The target is a TIR domain-containing protein from Clostridium.

Target sequence: MKTYNIFISHAWDYNSDYYRLVEKLKNEPYFYFKNYSVPEHDALKTKTDKELEEALYRQIAPVSAVLIIAGMYYNHRKWIQKEIEIAQFYNKPIIVIKPWGAERLPSELNNFVQVNWQINSIVNAIKTYS

Starting antibody Fv, numbered sequentially along each chain: VH: EVQLVQSGPELKKPGASVKVSCKASGYNFATHGINWVRQAPGQGLEWMGWISGATGVKTYADDFKGRFVFSLDTSVSTAYLQISSLKAEDTAVYYCERGGRDSNWGQGTLVTVSS VL: DIQVTQSPSSLSASVGDRVTITCITSTDAGERLNWYQQKPGKVPKLLISGANILQPGVPSRFSGSGSGTDFTLTISSLQPEDVATYYCLQLSPFQFTFGQGTKVEIK

A model of the two together, with the target as the first chain:
């Protein structure tokens, strides 16, 4: 069984969109993944911005794909941009997940592979680009 | 087809500046970063640093913090390396490289610094 | 600073010989190590990414192995067109580092 190593955008917020995506992936039959987005321990709550950035490097370095939740971008631009930059630094494929009913994406995301918020599309993209 | 085409060879005197260009084609420039790699004559490869195609954020290797500046012009899909206050030891071939699974290298730009 | 040491620095072997080049990193790189080939007068070419992933179009006689700090590039049967200098590159956070290179020649 192939297990996919995945980073899911979280912007250190870990909001409802993040958890909703994690649940969709966990519930997909015959799809196995390891989530590298989870903090190693709660001490990260007290970290400086530099220390949080360094943690993103550690989270993204081992993955085969980086998933960006586009709906988080407007409220979390700083950290989502950092996640994208680190993915590019390590040459990781970037998959942008569009929110339901989204009319437009932020222009900064237009150039990446995009999929709808549907489990089949997301899983197929992970398999294709990993 | 991904291509990185670099500017031609340069002959400079110590203290001058040079700007090497790296024009990318065959892919969306914003989707990948560009590495800069130096190779002095008869020597090995040195990683100089990297610039994000998406944001222009830069990372320099320690030995290249200072006189070496990376930049982009996204309107023409081109990355630049500028070297100021040139020294004889800057004589080298300078490569741009688009990283990833489909690594692609520019042809290299020889910069010669001679009195 | 992250140190990367290749060995040997040069070697000479006969066509058909098995060739092994090693790369040792001063810190744990996981599997974040690439191998490059540079033929005389040519630009470098990526052979292997992620320690062991062979690039499209690279002959199957090339293989990579290792993780952590010890990595190996193997050419199972050396061919005349394999005359080149080989470099490893470690891809740690904030810093990539090339090994010094291994020059491979035919006897």
């Amino acid at each position: 069984m192939k297990t996919y190593n995945i980073f899911i955008s979280h912007a250190w917020d870990y909001n409802s969109d993040y958890y909703r995506l994690v649940e969709k992936l966990k519930n997909e039959p015959y799809f196995y993944f390891k989530n590298y987005s989870v903090p190693e321990h709660d001490a990260l709550k007290t970290k400086t911005d530099k220390e949080l950035e360094e943690a993103l490097y550690r989270q993204i370095a081992p993955v085969s794909a980086v998933l960006i939740i586009a709906g988080m971008y407007y409220n979390h631009r700083k950290w989502i941009q950092k996640e994208i930059e680190i993915a590019q630094f390590y040459n990781k494929p970037i998959i942008v997940i569009k929110p339901w009913g989204a009319e437009r994406l932020p222009s900064e995301l237009n150039n990446f592979v995009q999929v709808n918020w549907q489990i089949n599309s997301i899983v197929n993209a992970i398999k294709t680009y990993s | 087809e991904v291509q990185l085409v670099q500017s031609g060879p340069e002959l400079k005197k110590p203290g001058a500046s040079v700007k090497v260009s790296c024009k990318a084609s065959g892919y969306n420039f914003a989707t990948h970063g560009i590495n800069w790699v130096r190779q002095a004559p008869g020597q090995g490869l040195e990683w100089m640093g990297w610039i994000s195609g998406a944001t222009g954020v830069k990372t320099y290797a320690d030995d290249f913090k200072g006189r070496f500046v990376f930049s982009l012009d996204t309107s023409v899909s081109t990355a630049y390396l500028q070297i100021s206050s040139l020294k004889a030891e800057d004589t080298a071939v300078y490569y741009c490289e688009r990283g990833g699974r489909d690594s692609n290298w520019g042809q290299g730009t020889l910069v010669t610094v001679s009195s | 600073d992250i140190q990367v040491t290749q060995s040997p620095s040069s070697l000479s072997a006969s066509v058909g010989d098995r060739v092994t080049i090693t790369c040792i990193t001063s810190t744990d790189a996981g599997e974040r190590l690439n191998w490059y080939q540079q033929k005389p007068g040519k630009v470098p070419k990526l052979l292997i990414s992620g320690a062991n992933i062979l690039q499209p179009g690279v002959p199957s006689r090339f293989s990579g192995s290792g993780s952590g700090t010890d990595f190996t590039l193997t050419i199972s049967s050396l061919q005349p067109e394999d005359v080149a200098t080989y470099y490893c590159l470690q891809l740690s956070p904030f810093q990539f580092t090339f090994g010094q290179g291994t020059k491979v020649e035919i006897k």

Every structure here is computed, and every change in binding is a prediction rather than a measurement.

The first variant makes two swaps, light-chain arginine 32 to asparagine in CDR-L1 and light-chain phenylalanine 96 to tryptophan in CDR-L3. Arg32 rests against the target's Ala61, and Phe96 against its Phe89 and Tyr90. The modelled interface improves, and this becomes the best design so far. Asn32 only grazes the target's Ala61 and Pro62, while Trp96 packs against Phe89. A broader ring may suit that aromatic patch, or shedding a long, charged side chain may help; the two effects cannot be separated.

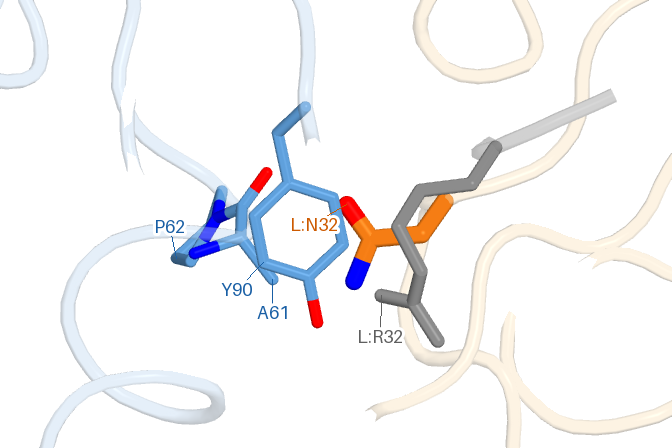
Light-chain arginine 32 to asparagine near the target's Ala61, Pro62 and Tyr90, with the old side chain gray, the new one orange and target residues blue. Only one of the repeated predictions is pictured each time, with dashes for its possible hydrogen bonds; the text goes by what most predictions agree on, which may be fewer bonds.

Building on that pair, the next variant changes heavy-chain glycine 99 to serine in CDR-H3 and light-chain phenylalanine 94 to valine in CDR-L3. Gly99 lies at the fringe of the target's Asn91, and Phe94 leans on its Glu54 and Tyr57. The modelled interface deteriorates. Ser99 and the backbone of heavy-chain Gly100 gain hydrogen bonds to Asn91, but Val94 makes no lasting contact. Valine is probably too short to replace the ring, though either swap could be responsible.

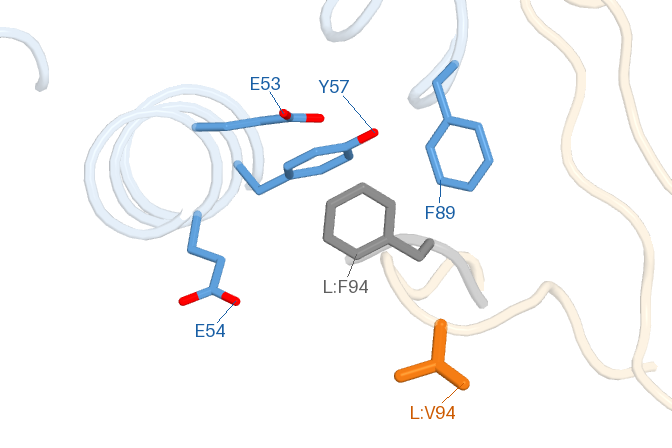
Light-chain phenylalanine 94 to valine, with the target's Glu53, Glu54, Tyr57 and Phe89.

A single swap follows, heavy-chain glycine 99 to isoleucine, again beside the target's Asn91. Compared with the best design so far, the modelled interface deteriorates. Ile99 packs against Asn91, and the backbone of heavy-chain Gly100 bonds to the same residue, so the contacts alone do not explain the loss. Glycine allows backbone angles that other residues resist, and the loop may need that freedom.

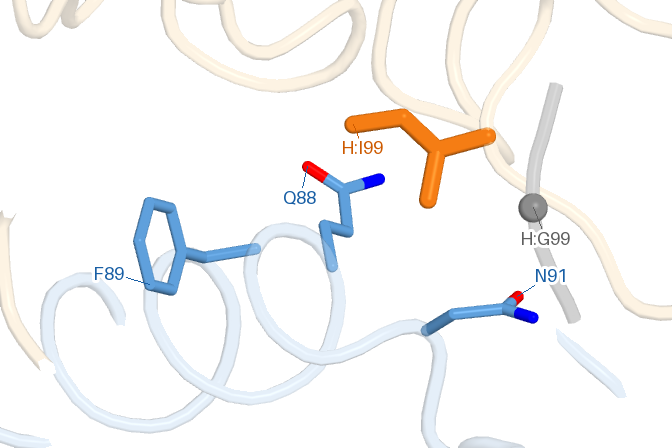
Heavy-chain glycine 99 to isoleucine, with the target's Gln88, Phe89 and Asn91.

In CDR-H2, heavy-chain threonine 55 to asparagine replaces a residue that both hydrogen-bonds to and packs against the target's Glu85. The modelled interface deteriorates, and the antibody shifts on the target. Asn55 merely brushes the target's Lys82. Although new contacts form elsewhere, heavy-chain Asn28 loses its hold on the target's Asn111, and heavy-chain Ala30 its backbone bond to Gln88. The longer amide apparently cannot reproduce threonine's fit against Glu85.

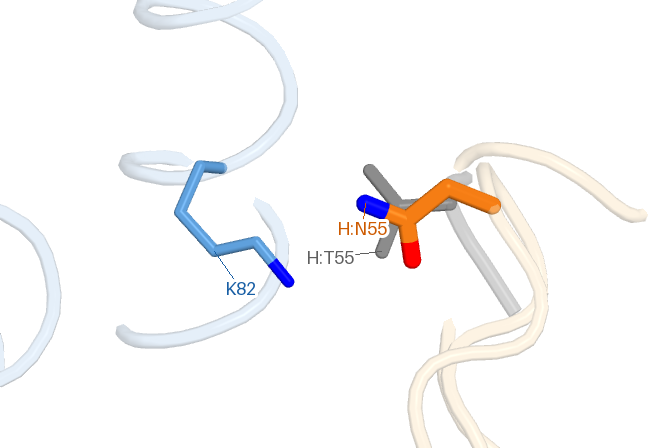
Heavy-chain threonine 55 to asparagine near the target's Lys82, with the old binder laid onto the new pose.

Heavy-chain glycine 99 to leucine puts another side chain where the glycine lightly touches the target's Asn91. Here the modelled interface deteriorates, even though Leu99 packs against Asn91, the backbone bond from heavy-chain Gly100 appears, and heavy-chain Arg101 reaches the target's Tyr129. Serine, isoleucine and leucine all add contact in variants that fare worse, which suggests a cost in loop shape or crowding.

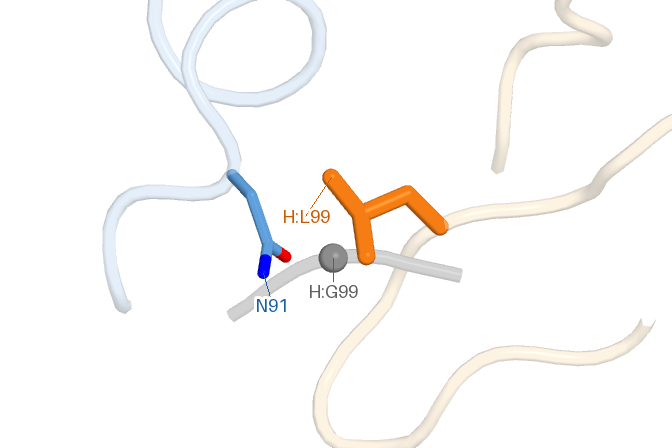
Heavy-chain glycine 99 to leucine, with the target's Asn91.

The swap of light-chain phenylalanine 94 to histidine changes the ring lying against the target's Glu54 and Tyr57. The modelled interface improves greatly, making this the best design so far. His94 keeps the packing and hydrogen-bonds to both residues, while light-chain Trp96 gains contact with the target's Asn91. Histidine likely suits the site because it offers a flat face along with nitrogens that can pair with a carboxylate and a phenolic hydroxyl. Phenylalanine offers only the face, and valine neither.

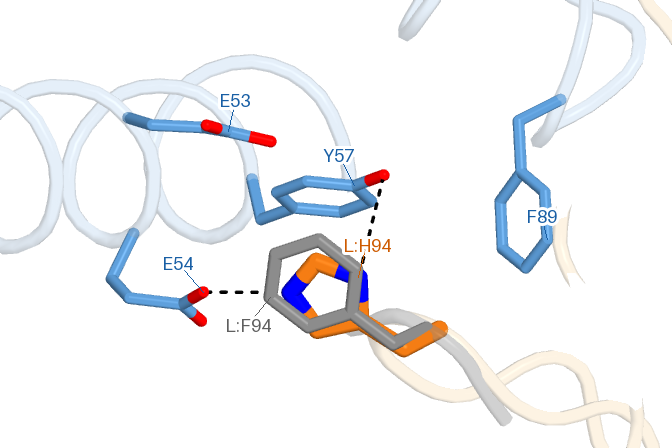
Light-chain phenylalanine 94 to histidine, with the target's Glu53, Glu54, Tyr57 and Phe89.

The next variant combines light-chain serine 92 to glycine with light-chain histidine 94 to phenylalanine. Ser92 skims the target's Phe89 and Tyr90, and His94 is bonded to its Glu54 and Tyr57. The modelled interface deteriorates sharply. Gly92 stays as peripheral as the serine, and Phe94 packs without hydrogen bonds. Since the opposite swap at position 94 brings a large gain by itself, undoing it probably accounts for much of this loss.

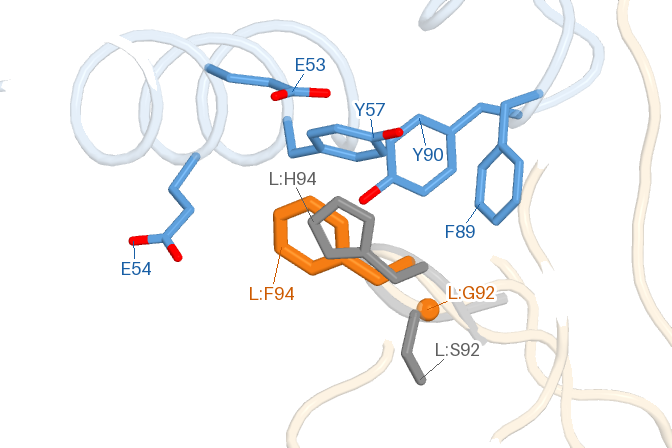
Light-chain histidine 94 to phenylalanine and serine 92 to glycine, with the target's Glu53, Glu54, Tyr57, Phe89 and Tyr90.

With His94 retained, heavy-chain threonine 55 to serine removes a methyl group from the residue that bonds to and rests on the target's Glu85. The result is a deterioration of the modelled interface. Ser55 keeps the hydrogen bond but not the packing. Heavy-chain Ser52 also loses its bond to the target's Gln88, and light-chain Trp96 its contact with Asn91. Together with the asparagine result, this suggests that the site needs both threonine's hydroxyl and its methyl.

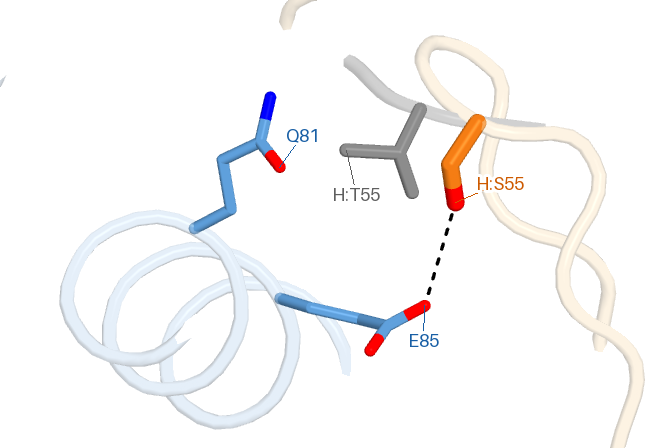
Heavy-chain threonine 55 to serine, with the target's Gln81 and Glu85.

Also in CDR-H2, heavy-chain serine 52 to phenylalanine replaces a small hydrogen-bond partner of the target's Gln88. The modelled interface deteriorates markedly. Phe52 packs against Glu85 and Gln88 but cannot make the bond, and the antibody moves. Heavy-chain Asn28 loses its bond to the target's Asn111, Thr31 its packing there, and Ala30 its backbone bond to Gln88. The ring seems too bulky for so close an approach.

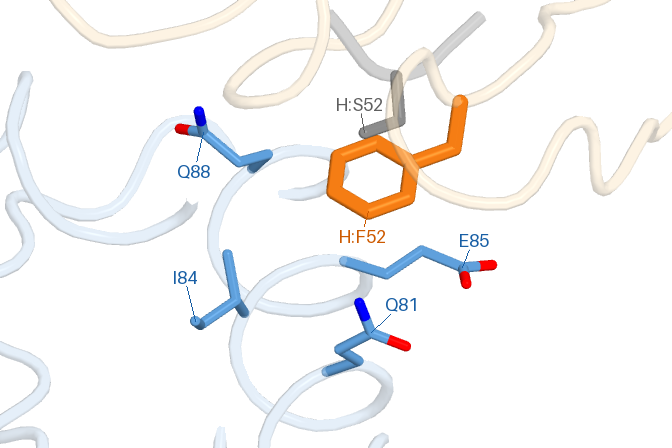
Heavy-chain serine 52 to phenylalanine, with the target's Gln81, Ile84, Glu85 and Gln88.

Another variant pairs heavy-chain serine 52 to leucine with light-chain serine 92 to isoleucine. The first serine bonds to the target's Gln88, and the second sits at the edge of its Phe89 and Tyr90. A steep deterioration of the modelled interface follows. The antibody cannot be placed reliably, so there are no new contacts to interpret. Crowding at position 52 would agree with the phenylalanine result, but Ile92 may also contribute.

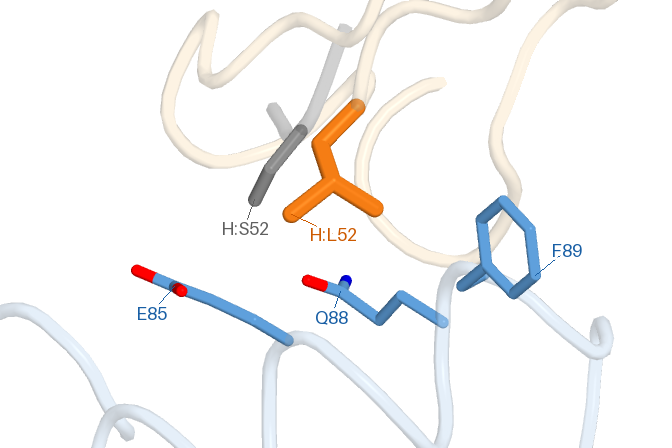
Heavy-chain serine 52 to leucine, with the target's Glu85, Gln88 and Phe89.

Heavy-chain threonine 31 to tyrosine, in CDR-H1, comes together with heavy-chain tryptophan 50 to tyrosine, in CDR-H2. Thr31 bonds through its backbone to the target's Gln88 and packs against Asn111 and Phe112; Trp50 covers the target's Glu85, Gln88 and Phe89. The modelled interface deteriorates greatly. Both tyrosines add hydrogen bonds to the target's backbone, but Tyr50 packs only against Phe89, and heavy-chain Arg101 loses a bond to the backbone of the target's Ser130. The new bonds may not repay the lost coverage or the extra bulk at position 31.

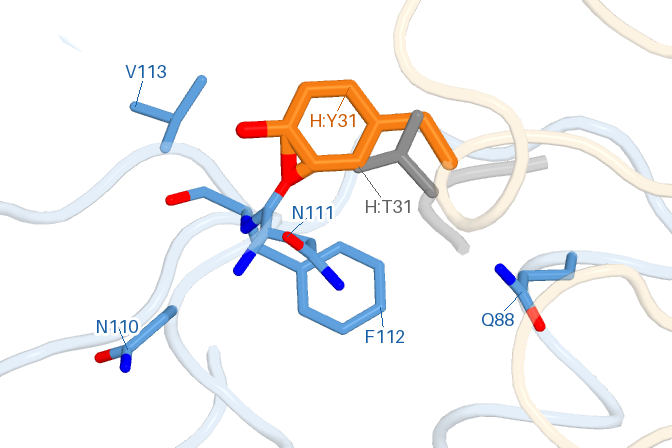
Heavy-chain threonine 31 to tyrosine, with the target's Gln88, Asn110, Asn111, Phe112 and Val113.

Heavy-chain threonine 31 to phenylalanine is then made alone, at the same contact with the target's Gln88, Asn111 and Phe112. By a wide margin, the modelled interface deteriorates. Phe31 keeps the backbone bond and the same packing partners, so the contacts give no clear reason. With both aromatic replacements appearing in much poorer variants, a ring may simply fit badly here.

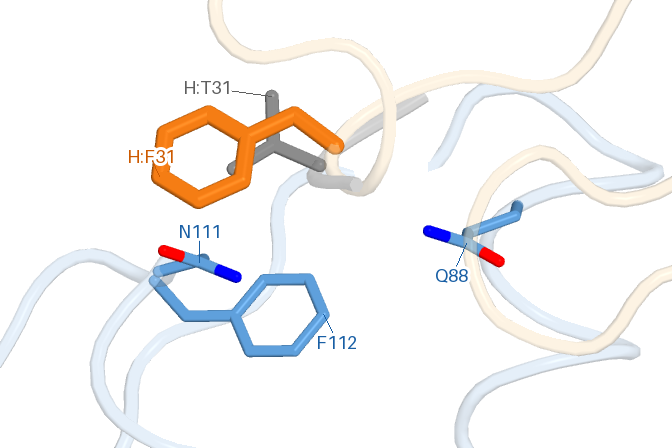
Heavy-chain threonine 31 to phenylalanine, with the target's Gln88, Asn111 and Phe112.

The next pair is heavy-chain alanine 54 to valine in CDR-H2 and light-chain proline 93 to leucine in CDR-L3. Ala54 just reaches the target's Ile84, Gln88 and Phe112, and Pro93 lies against its Tyr57. The modelled interface deteriorates substantially. Val54 makes only glancing contacts, Leu93 still meets Tyr57, and heavy-chain Arg101 loses its bond to the backbone of the target's Ser130. Proline may hold the loop in shape for the neighbouring His94, but the loss cannot be assigned to either swap.

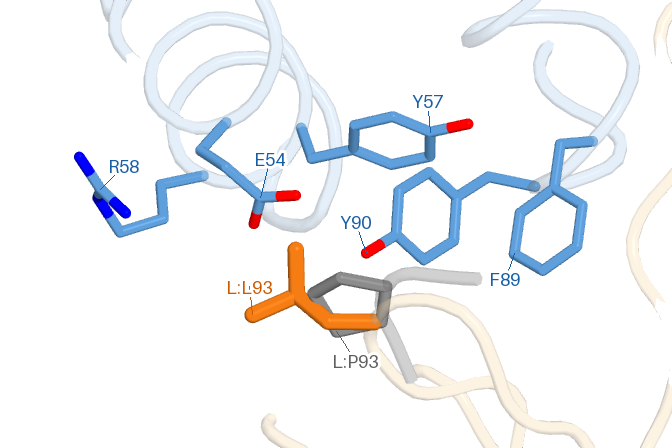
Light-chain proline 93 to leucine, with the target's Glu54, Tyr57, Arg58, Phe89 and Tyr90.

Heavy-chain alanine 54 to leucine, made alone, lengthens the side chain that skirts the target's Ile84, Gln88 and Phe112. The modelled interface improves, and the variant becomes the best design so far. Leu54 packs against the target's Ile84, Glu108 and Phe112. Branching one carbon farther from the backbone than valine, it appears to reach a largely hydrophobic patch that the shorter side chains cannot fill.

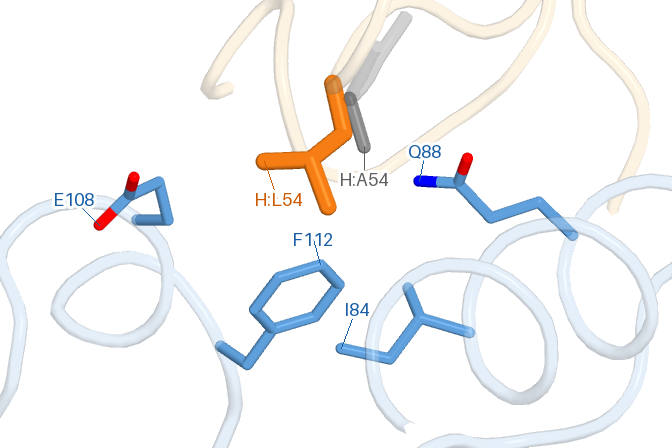
Heavy-chain alanine 54 to leucine, with the target's Ile84, Gln88, Glu108 and Phe112.

On that background, heavy-chain asparagine 28 to threonine alters a CDR-H1 residue that bonds to and packs against the target's Asn111. The modelled interface is essentially unchanged, and Asn28 stays. Thr28 keeps the packing without the hydrogen bond. That bond may be worth little, as is common where water competes for the same groups.

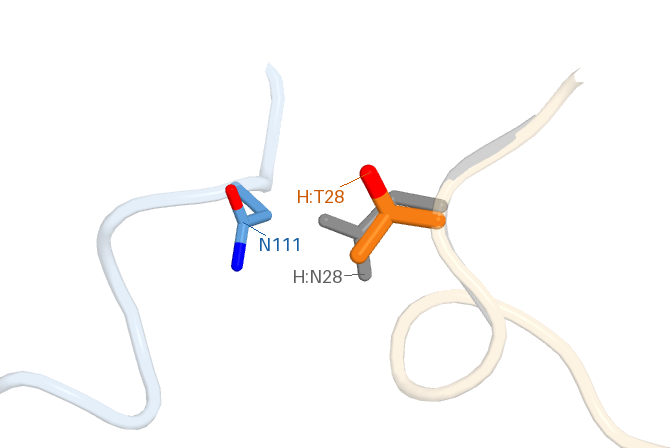
Heavy-chain asparagine 28 to threonine, with the target's Asn111.

In the same loop, heavy-chain glycine 33 to histidine adds a ring where the glycine makes faint contact with the target's Gln88. The modelled interface deteriorates severely. His33 packs against Gln88, but heavy-chain Ala30 loses its backbone bond to that residue, and heavy-chain Asn28 trades its original hold on the target's Asn111 for bonds involving backbone atoms. The ring probably takes space that the loop needs to seat itself around Gln88.

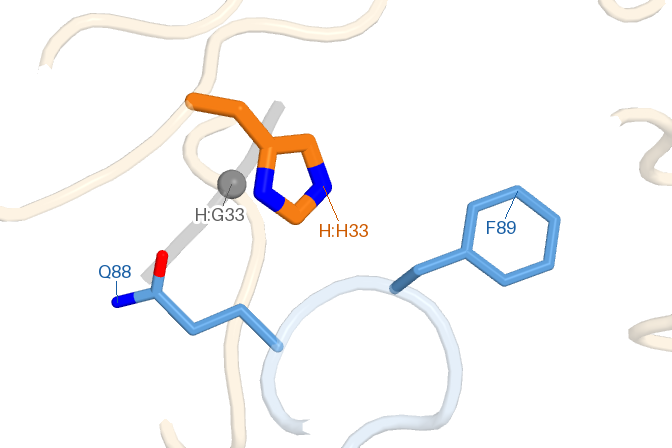
Heavy-chain glycine 33 to histidine, with the target's Gln88 and Phe89.

The best design overall carries light-chain Asn32, His94 and Trp96, together with heavy-chain Leu54. Its modelled interface is greatly improved over the start and is predicted with confidence. In this complex, Asn32 also hydrogen-bonds to the target's Lys92 and the backbone of its Ala61.

Final sequence: VH: EVQLVQSGPELKKPGASVKVSCKASGYNFATHGINWVRQAPGQGLEWMGWISGLTGVKTYADDFKGRFVFSLDTSVSTAYLQISSLKAEDTAVYYCERGGRDSNWGQGTLVTVSS VL: DIQVTQSPSSLSASVGDRVTITCITSTDAGENLNWYQQKPGKVPKLLISGANILQPGVPSRFSGSGSGTDFTLTISSLQPEDVATYYCLQLSPHQWTFGQGTKVEIK

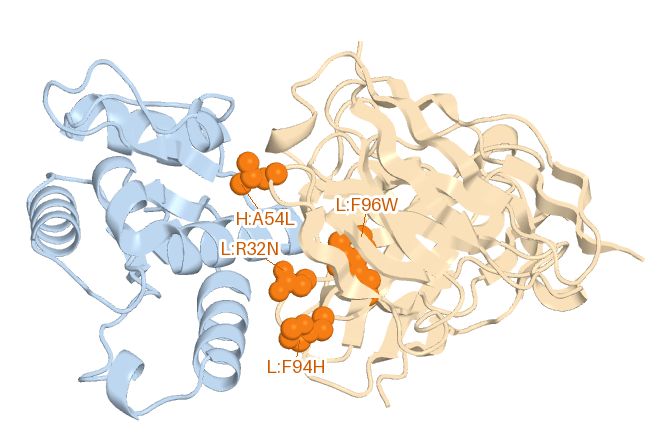
The whole final complex, with the target pale blue, the binder pale orange and side chains that differ from the start as orange spheres.

The predictions favor a binder that fits closely around the target's helical stretch from Ile84 to Tyr90. The target's Gln88 takes hydrogen bonds from heavy-chain Ser52 and the backbones of Ala30 and Thr31. Its Glu85 is best served by threonine at heavy-chain 55, and its Phe89 is met by the broad rings of heavy-chain Trp47 and Trp50 and light-chain Trp96. To either side, the predictions favor a polar ring, histidine at light-chain 94, against the target's Glu54 and Tyr57, and a hydrophobic side chain with leucine's reach at heavy-chain 54, against its Ile84 and Phe112.

They disfavor bulk at heavy-chain 31, 33 and 52, replacing heavy-chain Gly99, and giving up the hydrogen bonds of light-chain His94. Light-chain Pro93 is prudent to keep, though it is never changed alone, while heavy-chain 28 accepts asparagine or threonine. Added contact is favored chiefly where it leaves the existing fit around the target's Gln88 undisturbed.